# Designing a nanobody against a bacteriocin immunity protein

The target is a bacteriocin immunity protein from Lactobacillales: MAQLKWYAGGQERGKVAVDLLTQLISELKASDDDNKKGLADLVQSFINEIKQGICAVPLSLSRLNIEVSNYLTTNQIVLSEKESKLFKEVAGLSQIRYGY

The binder starts as this nanobody: QVKLEESGGGSVQAGGSLRLSCAASGHSIEDAAVGWFRQVPGKEREGVARIVPFNGVPWYADSVRDRFTISQDNAKNTVYLQMNSLKLEDTAIYYCTLFNVFGSDSGKRLEVWGQGTQVTVSS

The site spans two helical stretches of the target, Asn65 to Thr74 and Glu81 to Ala91, and the loop between them. It mixes hydrophobic residues, such as Leu72, Val78, Leu79 and Phe87, with polar and charged ones, such as Ser69, Gln76 and Lys88.

Every structure and outcome here is a computer prediction, not a laboratory measurement. Residues are numbered sequentially along each chain, without an antibody numbering scheme. Each variant is built on and compared with the best design so far, called the parent sequence. The model cannot place the starting nanobody reliably, so the contacts of its binding loops, the CDRs, are unknown.

1. What does reversing a charge in CDR2 with Arg50Asp do? The binder's Arg50 has no known partner, and computed binding goes down when it is replaced. The variant has no dependable pose either, so contacts cannot explain the drop, and the parent sequence stays.

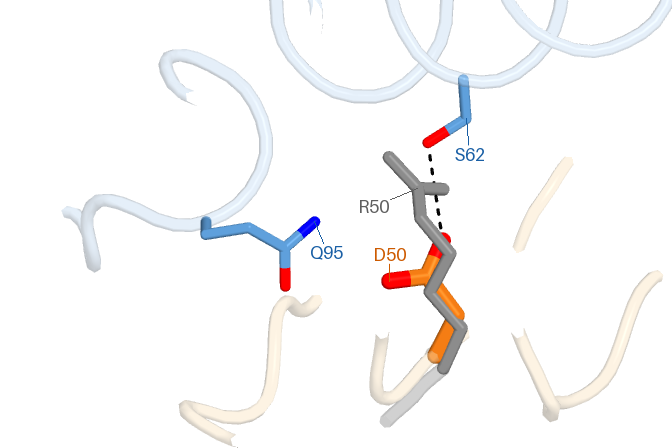
Arg50Asp near target Ser62 and Gln95, with the old binder laid onto the new pose, the old side chain gray, the new one orange and target residues blue. Each close-up shows one of several predicted models, with close polar atoms joined by dashes; the text goes by what most predictions agree on, which may be fewer bonds.

2. How do Phe102His and Arg109Asn fare together in CDR3? With the old residues' contacts unresolved, this pair makes a ring more polar and removes a positive charge. Predicted affinity falls. The placement remains uncertain, and either change could be responsible.

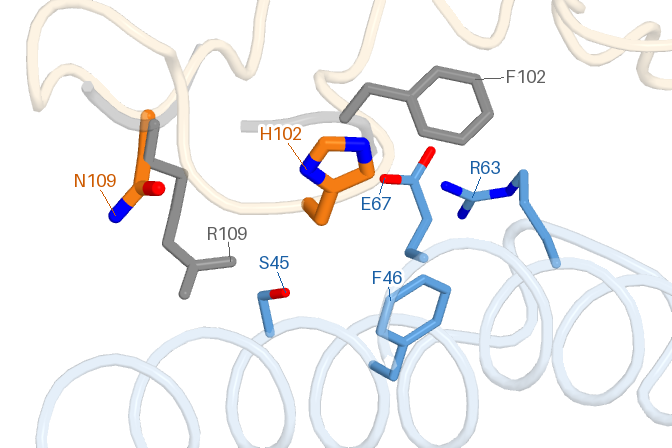
Phe102His and Arg109Asn, with the old binder laid onto the new pose, near target Ser45, Phe46, Arg63 and Glu67.

3. Does a larger hydrophobic side chain in CDR3, Val101Phe, make a difference? What the valine touches is unclear, and computed binding stays about level. The ring seems tolerated but does not settle the nanobody's position, so the parent sequence keeps valine.

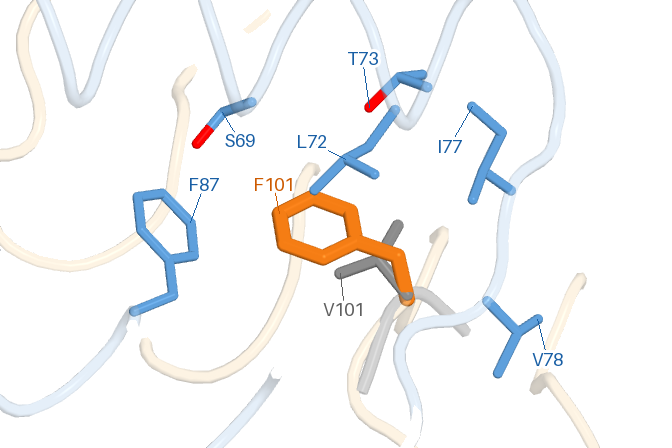
Val101Phe with target Ser69, Leu72, Thr73, Ile77, Val78 and Phe87.

4. What about Arg109Ala? Trimming this arginine, which has no assigned contacts, to a methyl group makes the nanobody less likely to bind, by the model. There is no trustworthy structure to consult, but this single change suggests that arginine's length or charge contributes.

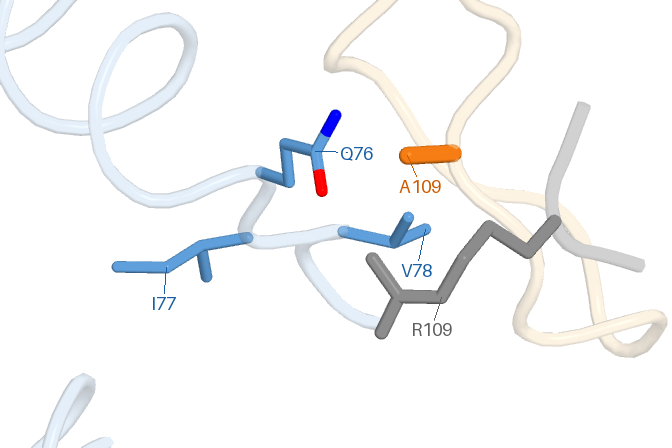
Arg109Ala beside target Gln76, Ile77 and Val78.

5. How does CDR2 take a small polar residue, Val52Ser? The valine's partners are undetermined, and predicted affinity falls with serine in its place. Lost hydrophobic surface is a possible cause, though no reliable pose confirms it.

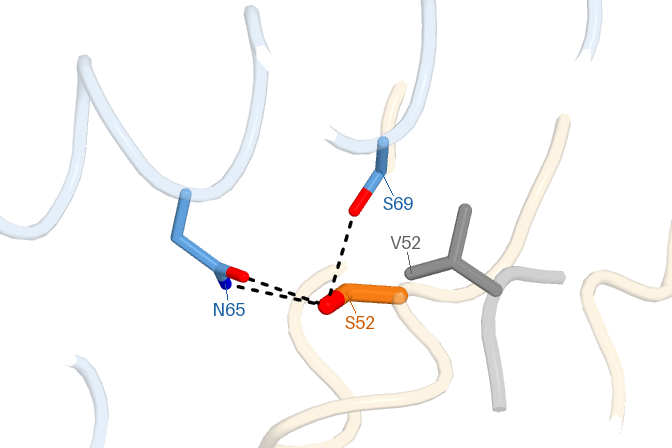
Val52Ser near target Asn65 and Ser69.

6. What happens when Glu111Asp shortens an acidic side chain in CDR3? The glutamate has no established contact, and computed binding is essentially unchanged. The pose stays unresolved and the change is not kept. Both residues are negative, so the role of charge goes untested.

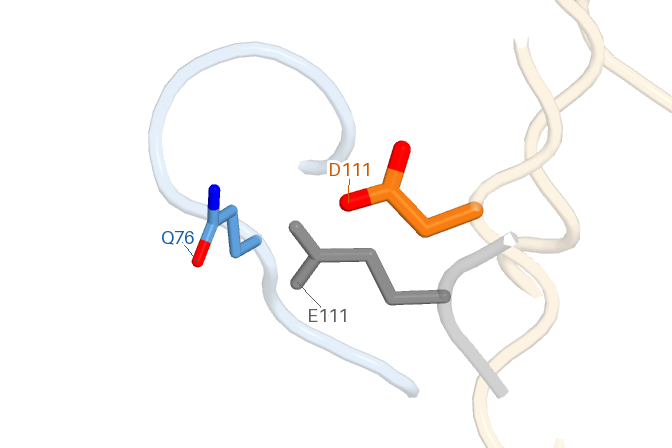
Glu111Asp with target Gln76.

7. What does Arg109Pro do? It exchanges the flexible arginine, its contacts still unknown, for a ring that restricts the backbone. Computed binding goes down, again without a clear pose. Since alanine also loses ground, the missing arginine may matter more than proline's rigidity.

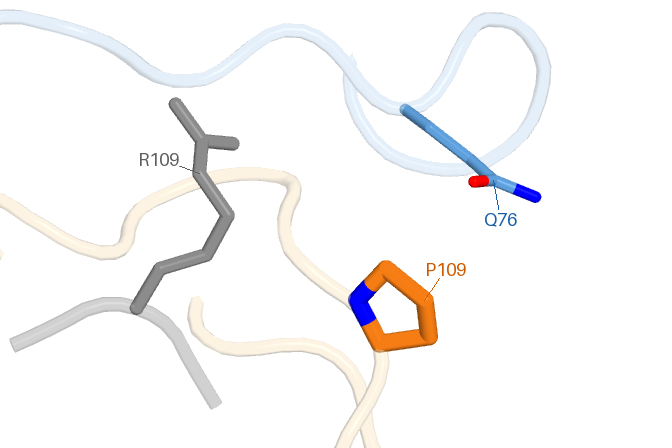
Arg109Pro near target Gln76, with the old binder laid onto the new pose.

8. How does Phe54Asp affect CDR2? An aromatic ring with no known partner gives way to a short acid, and the variant is less likely to bind, by the model. With the placement uncertain, losing the ring cannot be separated from adding the charge.

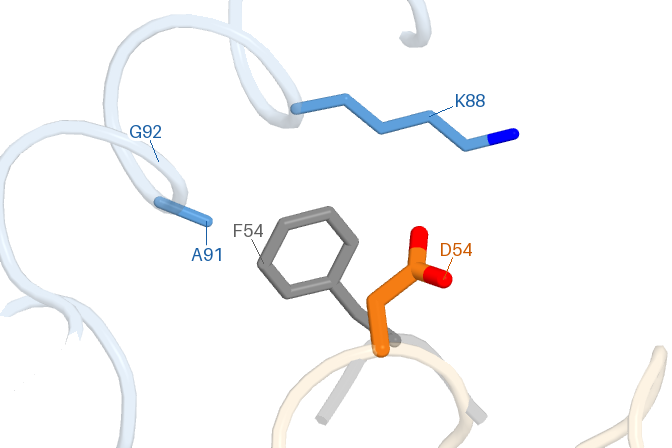
Phe54Asp near target Lys88, Ala91 and Gly92.

9. What does a ring do at position 52, with Val52Phe? The valine has no defined contacts to give up. Predicted affinity rises, and this variant becomes the parent sequence. The model now places the nanobody with confidence, its Phe52 resting against target Ser69 and Asn70. A broad ring plausibly covers helix surface that valine and serine cannot reach.

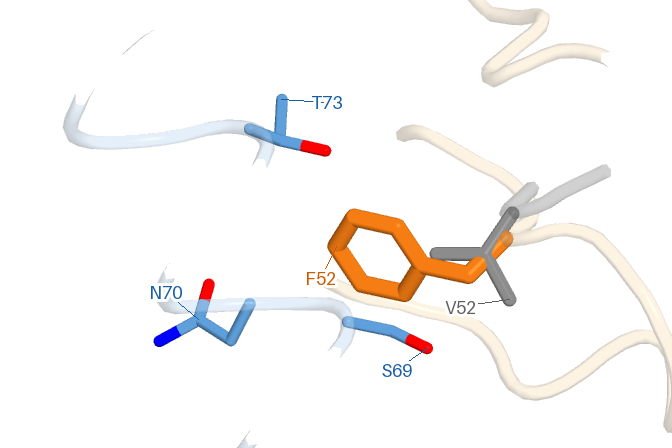
Val52Phe with target Ser69, Asn70 and Thr73.

10. What follows from the charge reversal Arg109Glu? In the new parent sequence, Arg109 hydrogen-bonds to the backbone of target Gln76 and lies against Gln76 and Val78. Computed binding goes down sharply, and the pose becomes unreliable. Glutamate's side chain cannot donate that hydrogen bond, and alanine, proline and asparagine lack the reach, which may explain the pattern here.

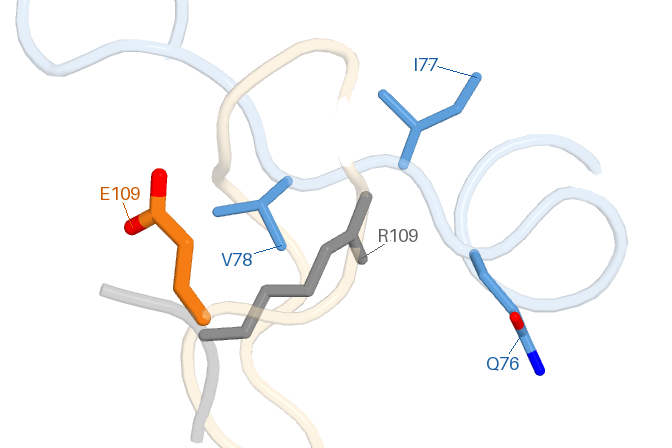
Arg109Glu, with the variant laid onto the earlier design's pose, beside target Gln76, Ile77 and Val78.

11. How do two leucines, Phe52Leu and Val101Leu, compare with the residues they replace? Phe52 touches target Ser69 and Asn70, while Val101 meets Leu72 and forms a backbone-to-backbone hydrogen bond with Leu79. Predicted affinity falls, and no new contacts can be assigned. Losing the ring at 52 is a reasonable suspect, since position 101 tolerated phenylalanine earlier, but neither leucine is tested alone.

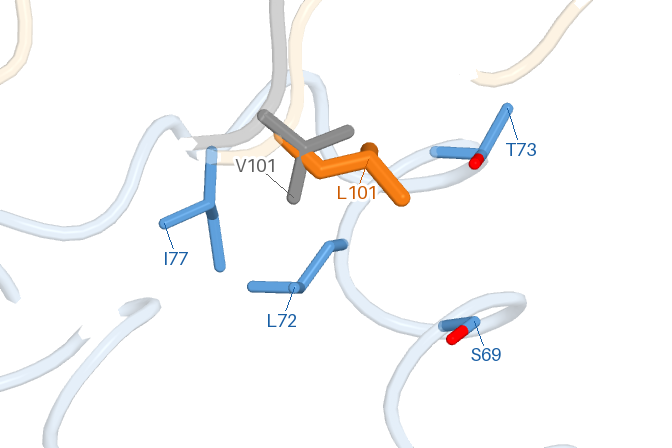
Val101Leu among target Ser69, Leu72, Thr73 and Ile77.

12. What comes of pairing Phe102Leu with Asp105Arg in CDR3? Phe102 nestles among target Leu79, Ser84, Phe87 and Lys88, and Asp105 sits near the similarly negative Glu81. The variant is less likely to bind, by the model, and its position is unclear. Leucine may fill the patch less well, or arginine may fit poorly despite its complementary charge.

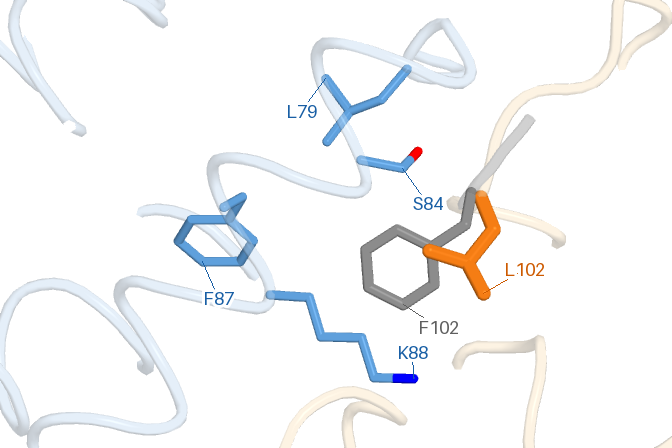
Phe102Leu with target Leu79, Ser84, Phe87 and Lys88.

13. What about Val57Glu with Arg109Tyr? Val57 in CDR2 touches target Ile66, and Arg109 holds the target loop at Gln76 and Val78. Predicted affinity falls steeply, leaving no dependable pose. A charge beside hydrophobic Ile66 could be costly, as could losing arginine's hydrogen bond, but their shares are unknown.

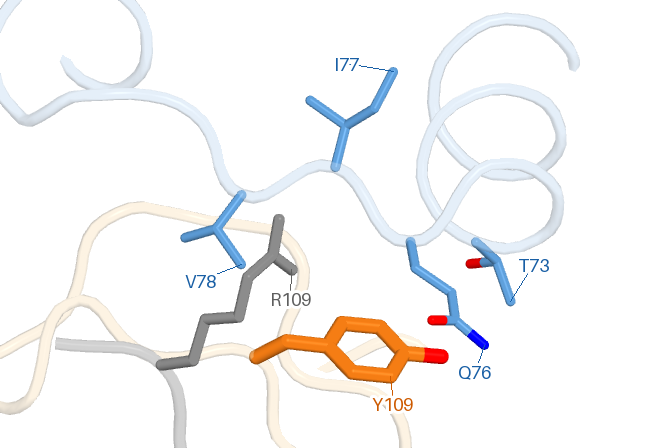
Arg109Tyr near target Thr73, Gln76, Ile77 and Val78.

14. How does Phe102Gln fare on its own? It replaces the ring that contacts target Leu79, Ser84, Phe87 and Lys88 with a polar amide. Computed binding goes down a long way, and the model loses confidence in the placement. This patch probably prefers a large nonpolar ring, consistent with the paired variants carrying histidine or leucine.

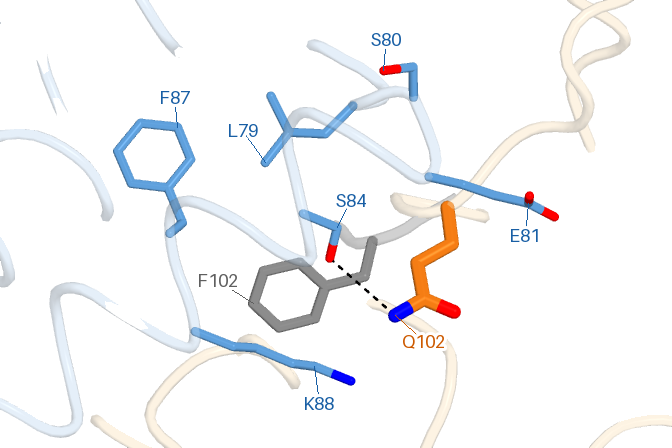
Phe102Gln with target Leu79, Ser80, Glu81, Ser84, Phe87 and Lys88.

15. What do two hydrophobic swaps, Val57Ile and Phe99Leu, bring? Val57 rests on target Ile66, while Phe99 in CDR3 makes no consistent target contact. Predicted affinity rises greatly, and both changes enter the parent sequence. Ile57 reaches target Asn65 as well as Ile66, while Leu99 has no stable partner. Elsewhere, binder Phe52 trades Asn70 for Leu72 and Phe87, Ser104 gains a backbone hydrogen bond with target Leu79, and Asp105 is no longer close to target Glu81. Isoleucine's extra carbon may improve the fit, or leucine may let CDR3 settle differently; neither can be credited alone.

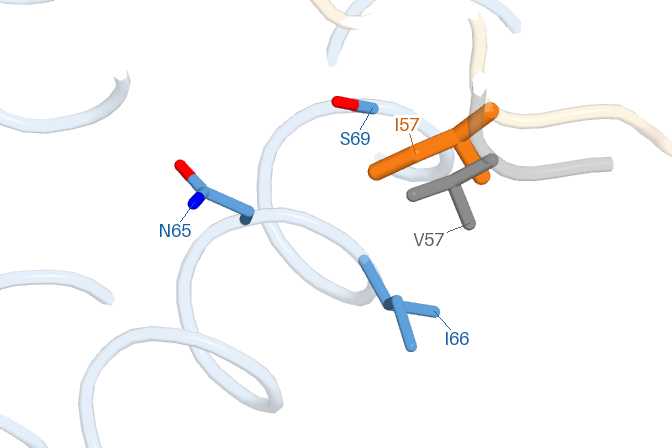
Val57Ile beside target Asn65, Ile66 and Ser69.

16. Does Pro58Thr matter, at a CDR2 position with no persistent target contact? Computed binding goes up, and the change is kept. Threonine makes no lasting contact either, but binder Ala33 now meets target Thr73, and Phe54 meets target Phe87. Meanwhile, Phe52 loses target Leu72 and Phe87, Ile57 loses Asn65, and Asp105 is again near Glu81. Removing proline may let the loop adjust, though these mixed shifts do not clearly explain the gain.

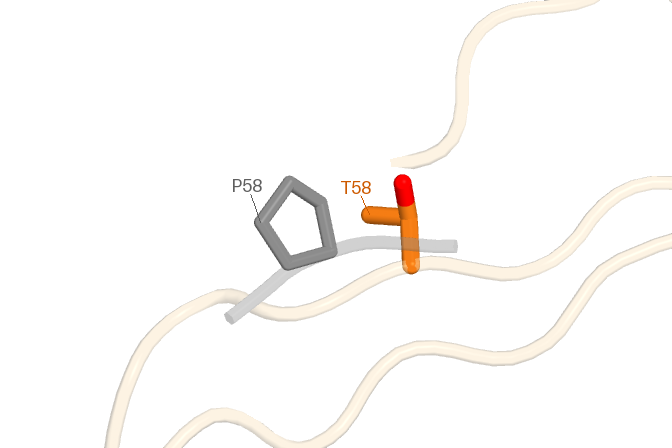
Pro58Thr, with no target residue close enough to be drawn.

The best design overall carries Val52Phe, Val57Ile, Pro58Thr and Phe99Leu, with a confidently modelled interface and predicted binding far above the start: QVKLEESGGGSVQAGGSLRLSCAASGHSIEDAAVGWFRQVPGKEREGVARIFPFNGITWYADSVRDRFTISQDNAKNTVYLQMNSLKLEDTAIYYCTLLNVFGSDSGKRLEVWGQGTQVTVSS

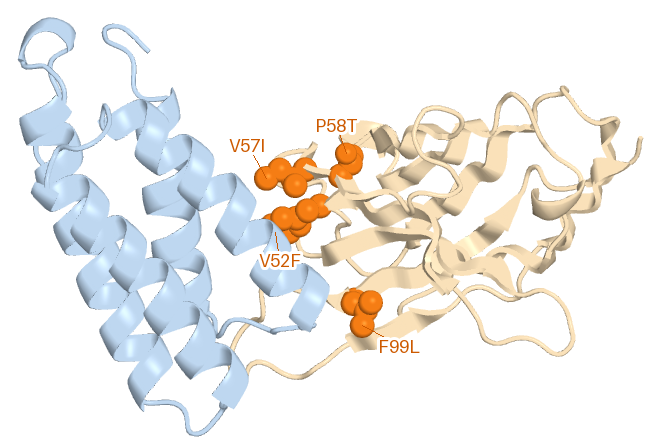
The whole final complex, with the target pale blue, the binder pale orange and the side chains that differ from the start as orange spheres.

So what does this target want from a binder? Along its helices, the predictions favor substantial hydrophobic side chains. The best supported are Phe52, which ends up on target Ser69 and Thr73, and Phe102, set among Leu79, Ser84, Phe87 and Lys88. Binder Phe54 adds a ring against Phe87, Lys88 and Ala91, and Ile57 covers Ile66. Ile57 is favored jointly with Leu99, which touches target Gln76 in the final model. Threonine is preferred to proline at 58, probably through an indirect effect.

Along the target loop, the predictions favor backbone pairing and a long hydrogen-bond donor. Binder Val101 and Gly103 bond backbone to backbone with target Leu79, and Ser104 does so with neighboring Glu81. Arg109 reaches the backbone of target Gln76 and, with Asn100, lies against Val78. Other polar links in the final model join binder Arg50 to Thr73 and Asn55 to Ser69, with a salt bridge from Asp31 to Lys88, though positions 31 and 55 are untested.

The predictions argue against replacing Arg109, reversing the charge at 50, shrinking the side chain at 52, or trading the rings at 54 and 102 for polar groups. They also suggest caution with apparent flaws: binder Asp105 remains near target Glu81 in the best design, and the variant that reverses its charge while also giving up Phe102 has lower predicted affinity.